The target was threonylcarbamoyl-AMP synthase: MINKAVQFIKSGKVVVFPTETVYGIGADATNNEACLKIFQFKNRPAINPLIVHVASIEQAKEIGEFNDLATKIAEKFWSGPLSIVVPLKKNVNIALSVTAGLNTIAIRMPSYPLALELIRQSGKPIAAPSANPSNYISPTNAEHVTKHFKDNEEIFILAPEIYQSEYGLESTIIDTTTATPTLLREGFIMSEVLEKTFGIEILKASETSTIKAPGMLAKHYSPKVPIRLNATNLEDKEIGLNFGNRNLKGRFLLNLSPKGDLIEAAANLYAYLRILDDYAASHDIEYIAVAPVPSVNIGAAINDRLKRAAKL

The starting design was a 63-residue minibinder: MTLDELWAEYQRLTDRIMELLSEVADAPDSDKRLIFGAIGEIYRVMAERNRVIYQIFAKEEAQ

This is the structural model for those sequences.
Amino acid sequence: MINKAVQFIKSGKVVVFPTETVYGIGADATNNEACLKIFQFKNRPAINPLIVHVASIEQAKEIGEFNDLATKIAEKFWSGPLSIVVPLKKNVNIALSVTAGLNTIAIRMPSYPLALELIRQSGKPIAAPSANPSNYISPTNAEHVTKHFKDNEEIFILAPEIYQSEYGLESTIIDTTTATPTLLREGFIMSEVLEKTFGIEILKASETSTIKAPGMLAKHYSPKVPIRLNATNLEDKEIGLNFGNRNLKGRFLLNLSPKGDLIEAAANLYAYLRILDDYAASHDIEYIAVAPVPSVNIGAAINDRLKRAAKL
Amino acid sequence: MTLDELWAEYQRLTDRIMELLSEVADAPDSDKRLIFGAIGEIYRVMAERNRVIYQIFAKEEAQ
Repeated sequence: MINKAVQFIKSGKVVVFPTETVYGIGADATNNEACLKIFQFKNRPAINPLIVHVASIEQAKEIGEFNDLATKIAEKFWSGPLSIVVPLKKNVNIALSVTAGLNTIAIRMPSYPLALELIRQSGKPIAAPSANPSNYISPTNAEHVTKHFKDNEEIFILAPEIYQSEYGLESTIIDTTTATPTLLREGFIMSEVLEKTFGIEILKASETSTIKAPGMLAKHYSPKVPIRLNATNLEDKEIGLNFGNRNLKGRFLLNLSPKGDLIEAAANLYAYLRILDDYAASHDIEYIAVAPVPSVNIGAAINDRLKRAAKL
Repeated sequence: MTLDELWAEYQRLTDRIMELLSEVADAPDSDKRLIFGAIGEIYRVMAERNRVIYQIFAKEEAQ
């Protein structure tokens, strides 16, 4: 299974592979033709750069300029669900489609063993966004990705028999290229951890910030059926996504975490949204109503995804 | 629990969060299980503290 995935990368083809966050759809980051296939298969906007996955900090430093802070962040939190934006090294062999023409690059060393093995055995950095159609809900299991990509000879799906996304949400993204580091995407590693660990202040990106990383577009993570946020009731032709003991009542409800555990909610978010969206596609449903989720800690990451998913 | 006991529990949980933040900061870089385990525990303790603050608000409103 891994040997065929490595062959696909080396031959300029595409591999769908698991990580500790979401499934990625990846190609040799040094091969522009291969990376362009990712944009084509996802219908992904060319302005939306890809994250480059590496198997070591040394490999990352061949691609990007790591200042002292970026090096310390990588040493502390890689391998793991964290991506670091750094200046792109001059004369580096990284495809223009990966960087979207920017002077910066987002890099991650994932912790999932099969992802690391793919990178190591291919001998190439792997550029990969989430393995879903553009703007759609991110994939956290093999059924999700098989549904989207099964009948394409240019794509090999590396799906282990036993897999569950540990974190559920995409990586935290920190931009270290600015004088004050900037959080570009919320994730499992909260900014408070980074601030305490390194004695730094971290700013948060606005909706009008320059797009330097995935997930910065206003609309993202969207089901086909619209979302109504902060619902206290279900209206006619609605199904629901509950949290804790919130008072959504109705015929077809899922609960992100009946006990109100935000880590459990993060792990279930995309899977439950996909179940509800699939149900809505075969029934007369106008909205998915979502109960309030506290916007603290990882709840901030959950609400960031929900807000973008609800954008019309 | 009394209001005083709830505030004491709030403080205990706050102290635990600060301890966990220091455990992440002080953990050897190579000990990823400790680092990410402690981050996960921070989230669990924060959720418990949020429950306590809501109990405090409920008692103050009932007075």

The starting site centred on a hydrophobic patch formed by target F77, P81, F188, I189, M190 and V193, bordered by the charged E75, K76 and K196. The binder covered it with two helices and their connecting loop. Below, residues numbered up to 63 are the binder's and higher numbers are the target's. All structures and effects on binding were computed rather than measured. Each round modified the best design so far, called the template.

Round 1 combined D29A with I39M and ranked lower than the starting design. In the template, loop residue D29 formed a salt bridge with target K76, although it lay near the like-charged E75, and I39 in helix 2 rested against F188 and V193. The variant could not be placed reliably, so the cost could not be assigned to either the lost charge or the more flexible side chain.

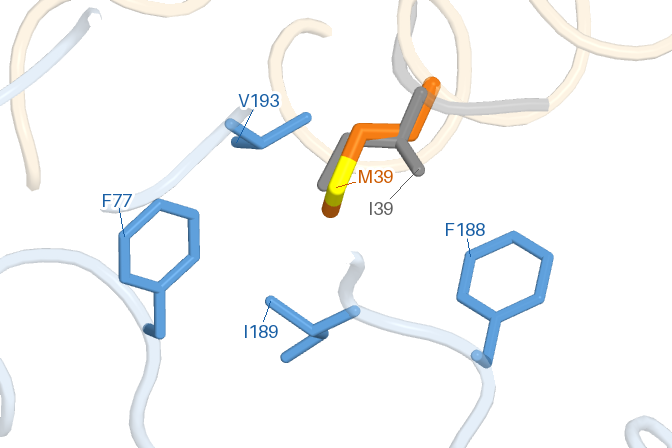
I39M is shown with target F77, F188, I189 and V193, with the old side chain gray, the new one orange and target residues blue. In every panel, a dashed line is a polar contact in that particular model; the description keeps to bonds found in a majority of the models.

In round 2, I35L was predicted to impair binding severely. I35, in helix 2, had fitted against target K76 and F77, whereas the leucine variant had no dependable binding mode. The two side chains match in size and are both hydrophobic, which suggested that the branching of isoleucine mattered here.

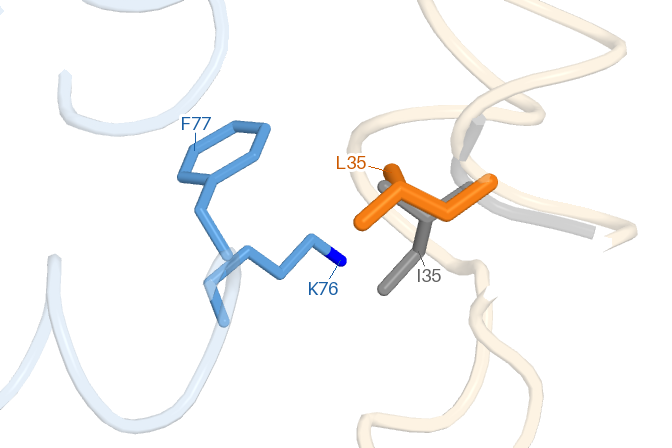
I35L is shown beside target K76 and F77.

Round 3 introduced F36A, which ranked far lower. The F36 ring had reached from helix 2 to target F77, P81, F188 and I189. No trustworthy complex was obtained with alanine, whose methyl group was probably too small to span these nonpolar residues.

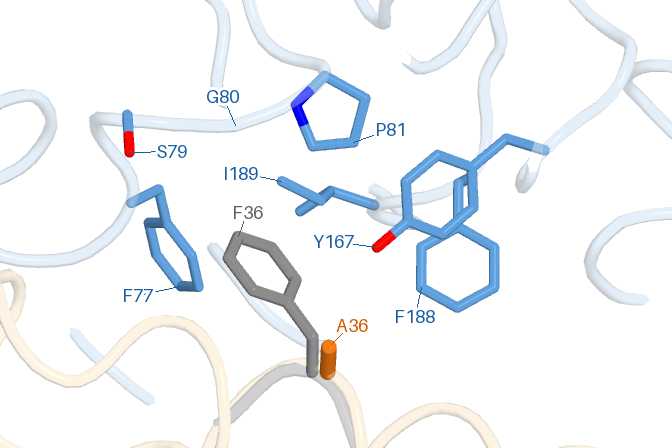
F36A is overlaid on the template complex, with target F77, S79, G80, P81, Y167, F188 and I189.

M46K, in round 4, was predicted to improve binding. Methionine at this helix 2 position had simply leaned on target N297. Lysine kept that contact and added a hydrogen bond to N297 and a salt bridge with E192, while binder L21 also gained contact with E192. A long side chain with a positive tip apparently suited this polar edge of the patch, and M46K was carried forward.

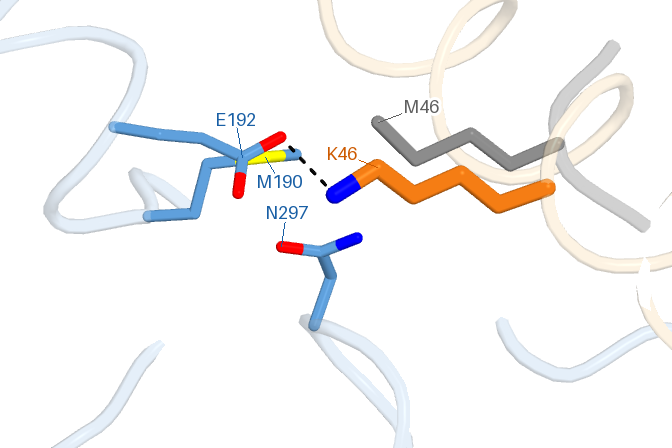
M46K is shown with target M190, E192 and N297.

Round 5 paired L21D with R51Q, and the variant was predicted to bind much worse. L21 in helix 1 had lain against target E192, V193 and K196, whereas R51 had no consistent partner. Replacing leucine with an acid near E192 was the likelier cause, but the substitutions were not separated and the variant's placement was uncertain.

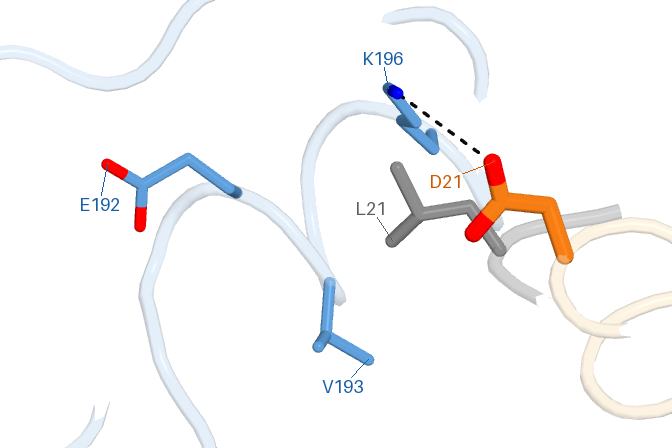
L21D is shown with target E192, V193 and K196.

In round 6, G40D was predicted to diminish binding. Glycine and aspartate alike only grazed target F188 and I263 from helix 2, so the contacts did not explain the result. A charge may have been unfavorable so near two nonpolar side chains.

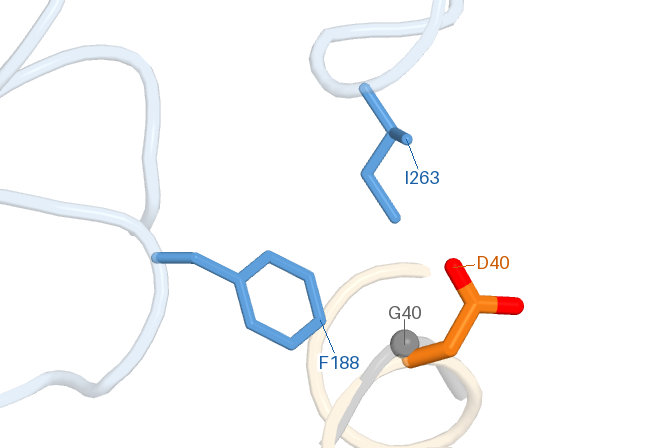
G40D is shown near target F188 and I263.

Round 7 brought R44V and N50T into helix 2, and together they were predicted to boost binding greatly. R44 had brushed target I263, while valine made no lasting contact. N50 had lacked a steady partner, while threonine met target I275, plausibly through its methyl group. Either that nonpolar contact or the removal of the arginine could have helped, and both substitutions entered the template.

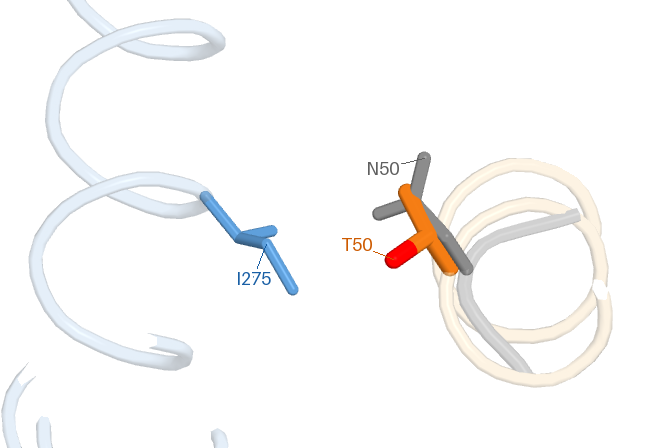
N50T is shown with target I275, with the earlier binder overlaid on the variant complex.

A27E and E60Y, combined in round 8, ranked far lower. Loop position 27 kept its backbone hydrogen bond to target K76. Near the end of helix 2, E60 had nestled against target R251 and F252 and hydrogen-bonded to both, but tyrosine held neither. Binder K32 also lost its bond to the backbone of target W78. These changes pointed toward E60Y without excluding A27E.

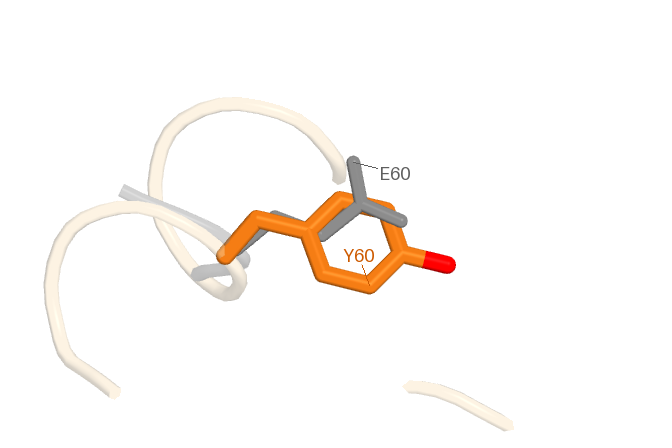
E60Y is shown with the earlier binder overlaid on the variant.

The round 9 variant, Y43H, was predicted to bind better. Tyrosine in helix 2 had hydrogen-bonded to the backbone of target G187 and F188 and contacted F188 and M190. Histidine retained all but the G187 bond, and binder M18 gained contact with target A267. The smaller ring may have let the helices settle more favorably. Y43H was kept.

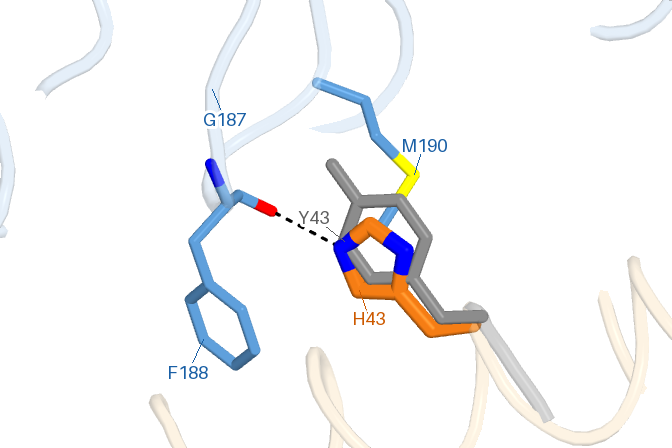
Y43H is shown with target G187, F188 and M190.

Round 10 joined V24E to K46Y and was predicted to diminish binding sharply. In the template, V24 in helix 1 touched target F77 and made a backbone hydrogen bond to K76, while K46 paired with E192. The variant gave no reliable complex. A charge beside the aromatic F77 and the loss of the salt bridge were both plausible causes.

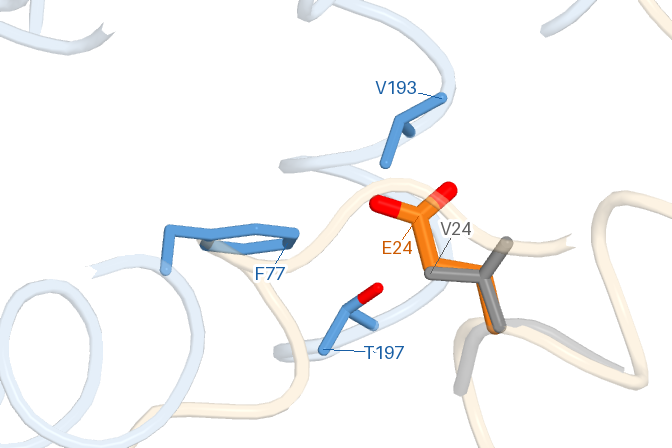
V24E is overlaid on the template complex, with target F77, V193 and T197.

In round 11, E60G ranked far lower. Glycine lost the contacts with target R251 and F252, and the binder shifted. F36 gained target G80 and H43 gained I263 and N297, but Y10 parted from Y272. A side chain at position 60 seemed to help anchor this end, and glycine may also have loosened the helix.

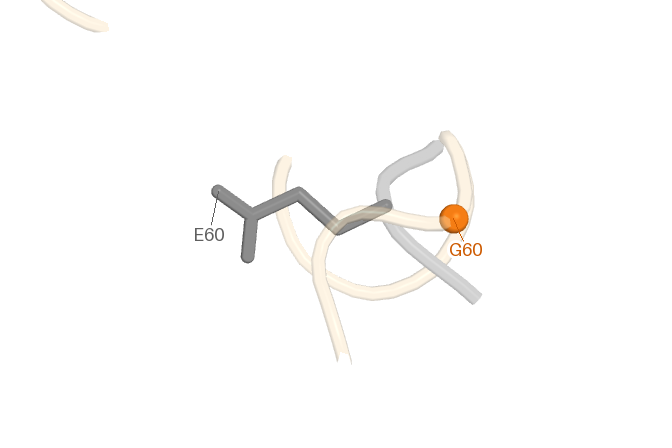
E60G is shown with the two binders superimposed.

Y54K, in round 12, was predicted to bind far worse. The tyrosine in helix 2 had rested on target Y279, whereas lysine found no stable partner. The binder again moved, with H43 reaching target I263, N297 and I298 and Y10 losing Y272. The aromatic contact probably helped hold the binder's orientation.

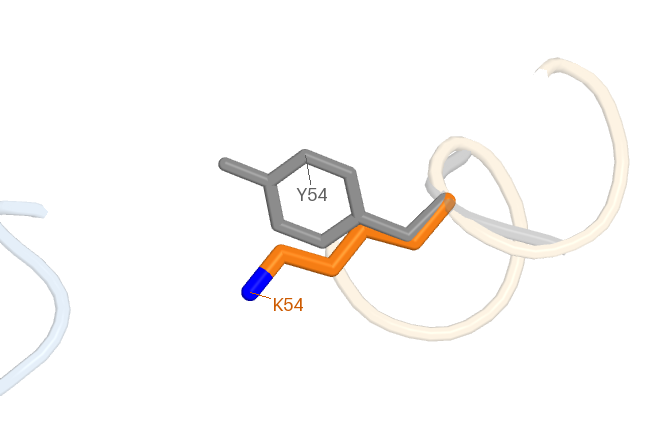
Y54K is shown with the earlier binder overlaid on the variant.

Round 13 placed W7K and M18Q in helix 1, and the pair was predicted to impair binding greatly. The faint contact of W7 with target L253 and L254 disappeared. M18 had covered I263, E264 and A267, but glutamine only skimmed K196, and the binder shifted much as in round 12. Lost nonpolar packing was a likely cause, although neither substitution was tested alone.

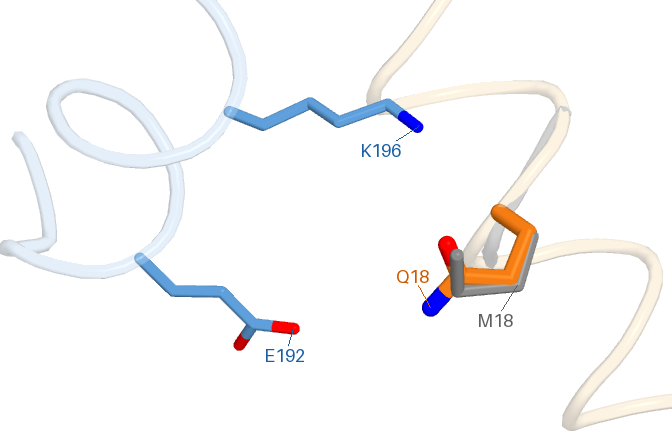
M18Q is shown on superimposed binders with target E192 and K196.

In round 14, E60Q left predicted binding essentially unchanged and was not adopted. Glutamine reproduced the packing and hydrogen bonds of glutamate with target R251 and F252, implying that the negative charge was dispensable.

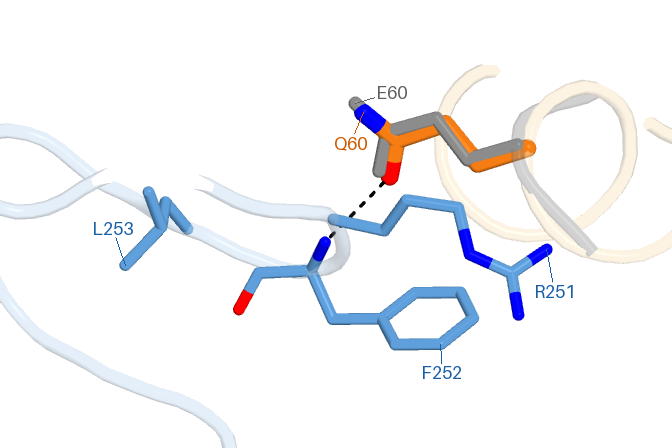
E60Q is shown with target R251, F252 and L253.

Round 15 combined Y10Q with E60L and ranked about level with the template, which was retained. Q10 in helix 1 kept a hydrogen bond to target Y272 but gave up the ring's packing against L254 and Y272. L60 preserved the backbone bond to R251 and the contact with F252. New contacts from binder W7, Q11 and T14, to target L254, E264 and Y272 respectively, may have offset the losses.

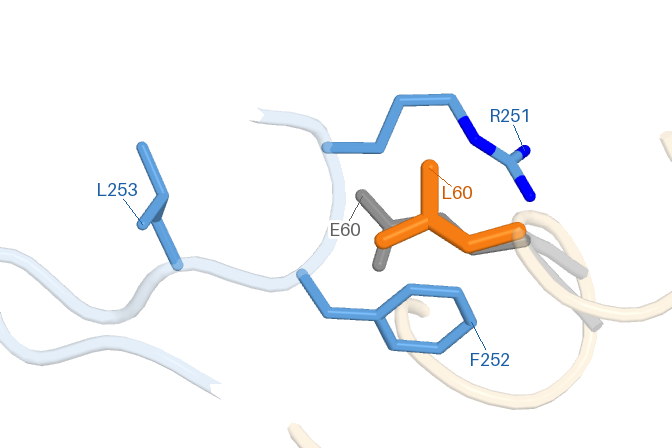
E60L is shown with target R251, F252 and L253.

E61D, in round 16, was predicted to bind about as well as the template and was not carried forward. Both acids touched target F252 from the end of helix 2, so the shorter side chain appeared sufficient.

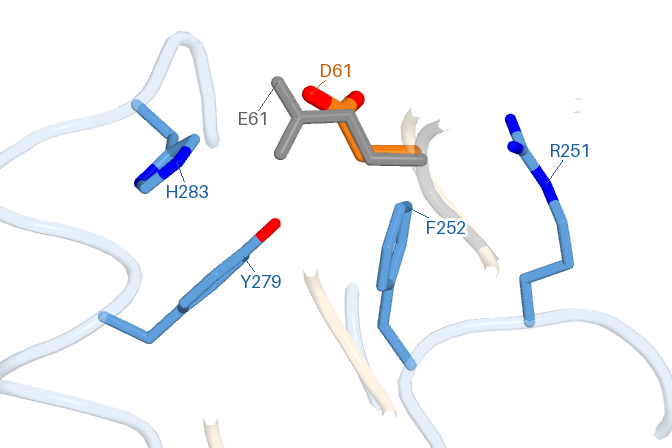
E61D is shown with target R251, F252, Y279 and H283.

The best design was the round 9 variant, which carried Y43H, R44V, M46K and N50T and ranked far higher than the start: MTLDELWAEYQRLTDRIMELLSEVADAPDSDKRLIFGAIGEIHVVKAERTRVIYQIFAKEEAQ

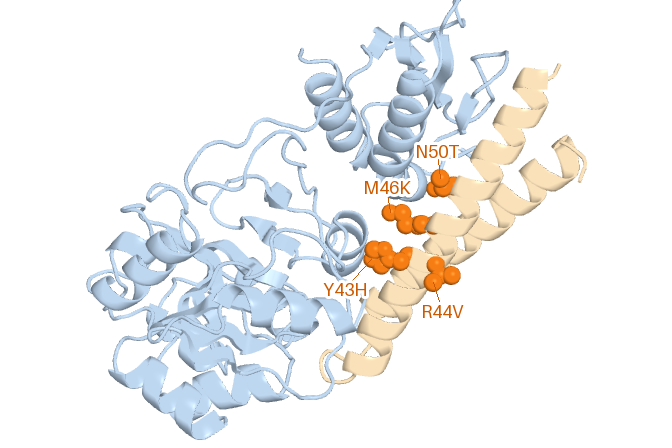
The final complex is shown with the target pale blue, the binder pale orange and the side chains of H43, V44, K46 and T50 as orange spheres.

Overall, the predictions favored a closely fitted nonpolar core against target F77, F188 and V193, with isoleucine at binder position 35, a large ring at 36 and, on the evidence of paired substitutions, L21, V24 and I39. Beside this core they preferred histidine at 43, lysine at 46 facing target E192, and V44 together with T50. Farther along, they favored an aromatic residue at 54 against Y279, probably a nonpolar one at 18, and a medium-sized side chain at 60 against F252, where glutamate, glutamine and, alongside Y10Q, leucine all served. Changes to avoid were leucine at 35, alanine at 36, lysine at 54, glycine and probably tyrosine at 60, and acids next to the hydrophobic patch at 40 and possibly at 21 and 24.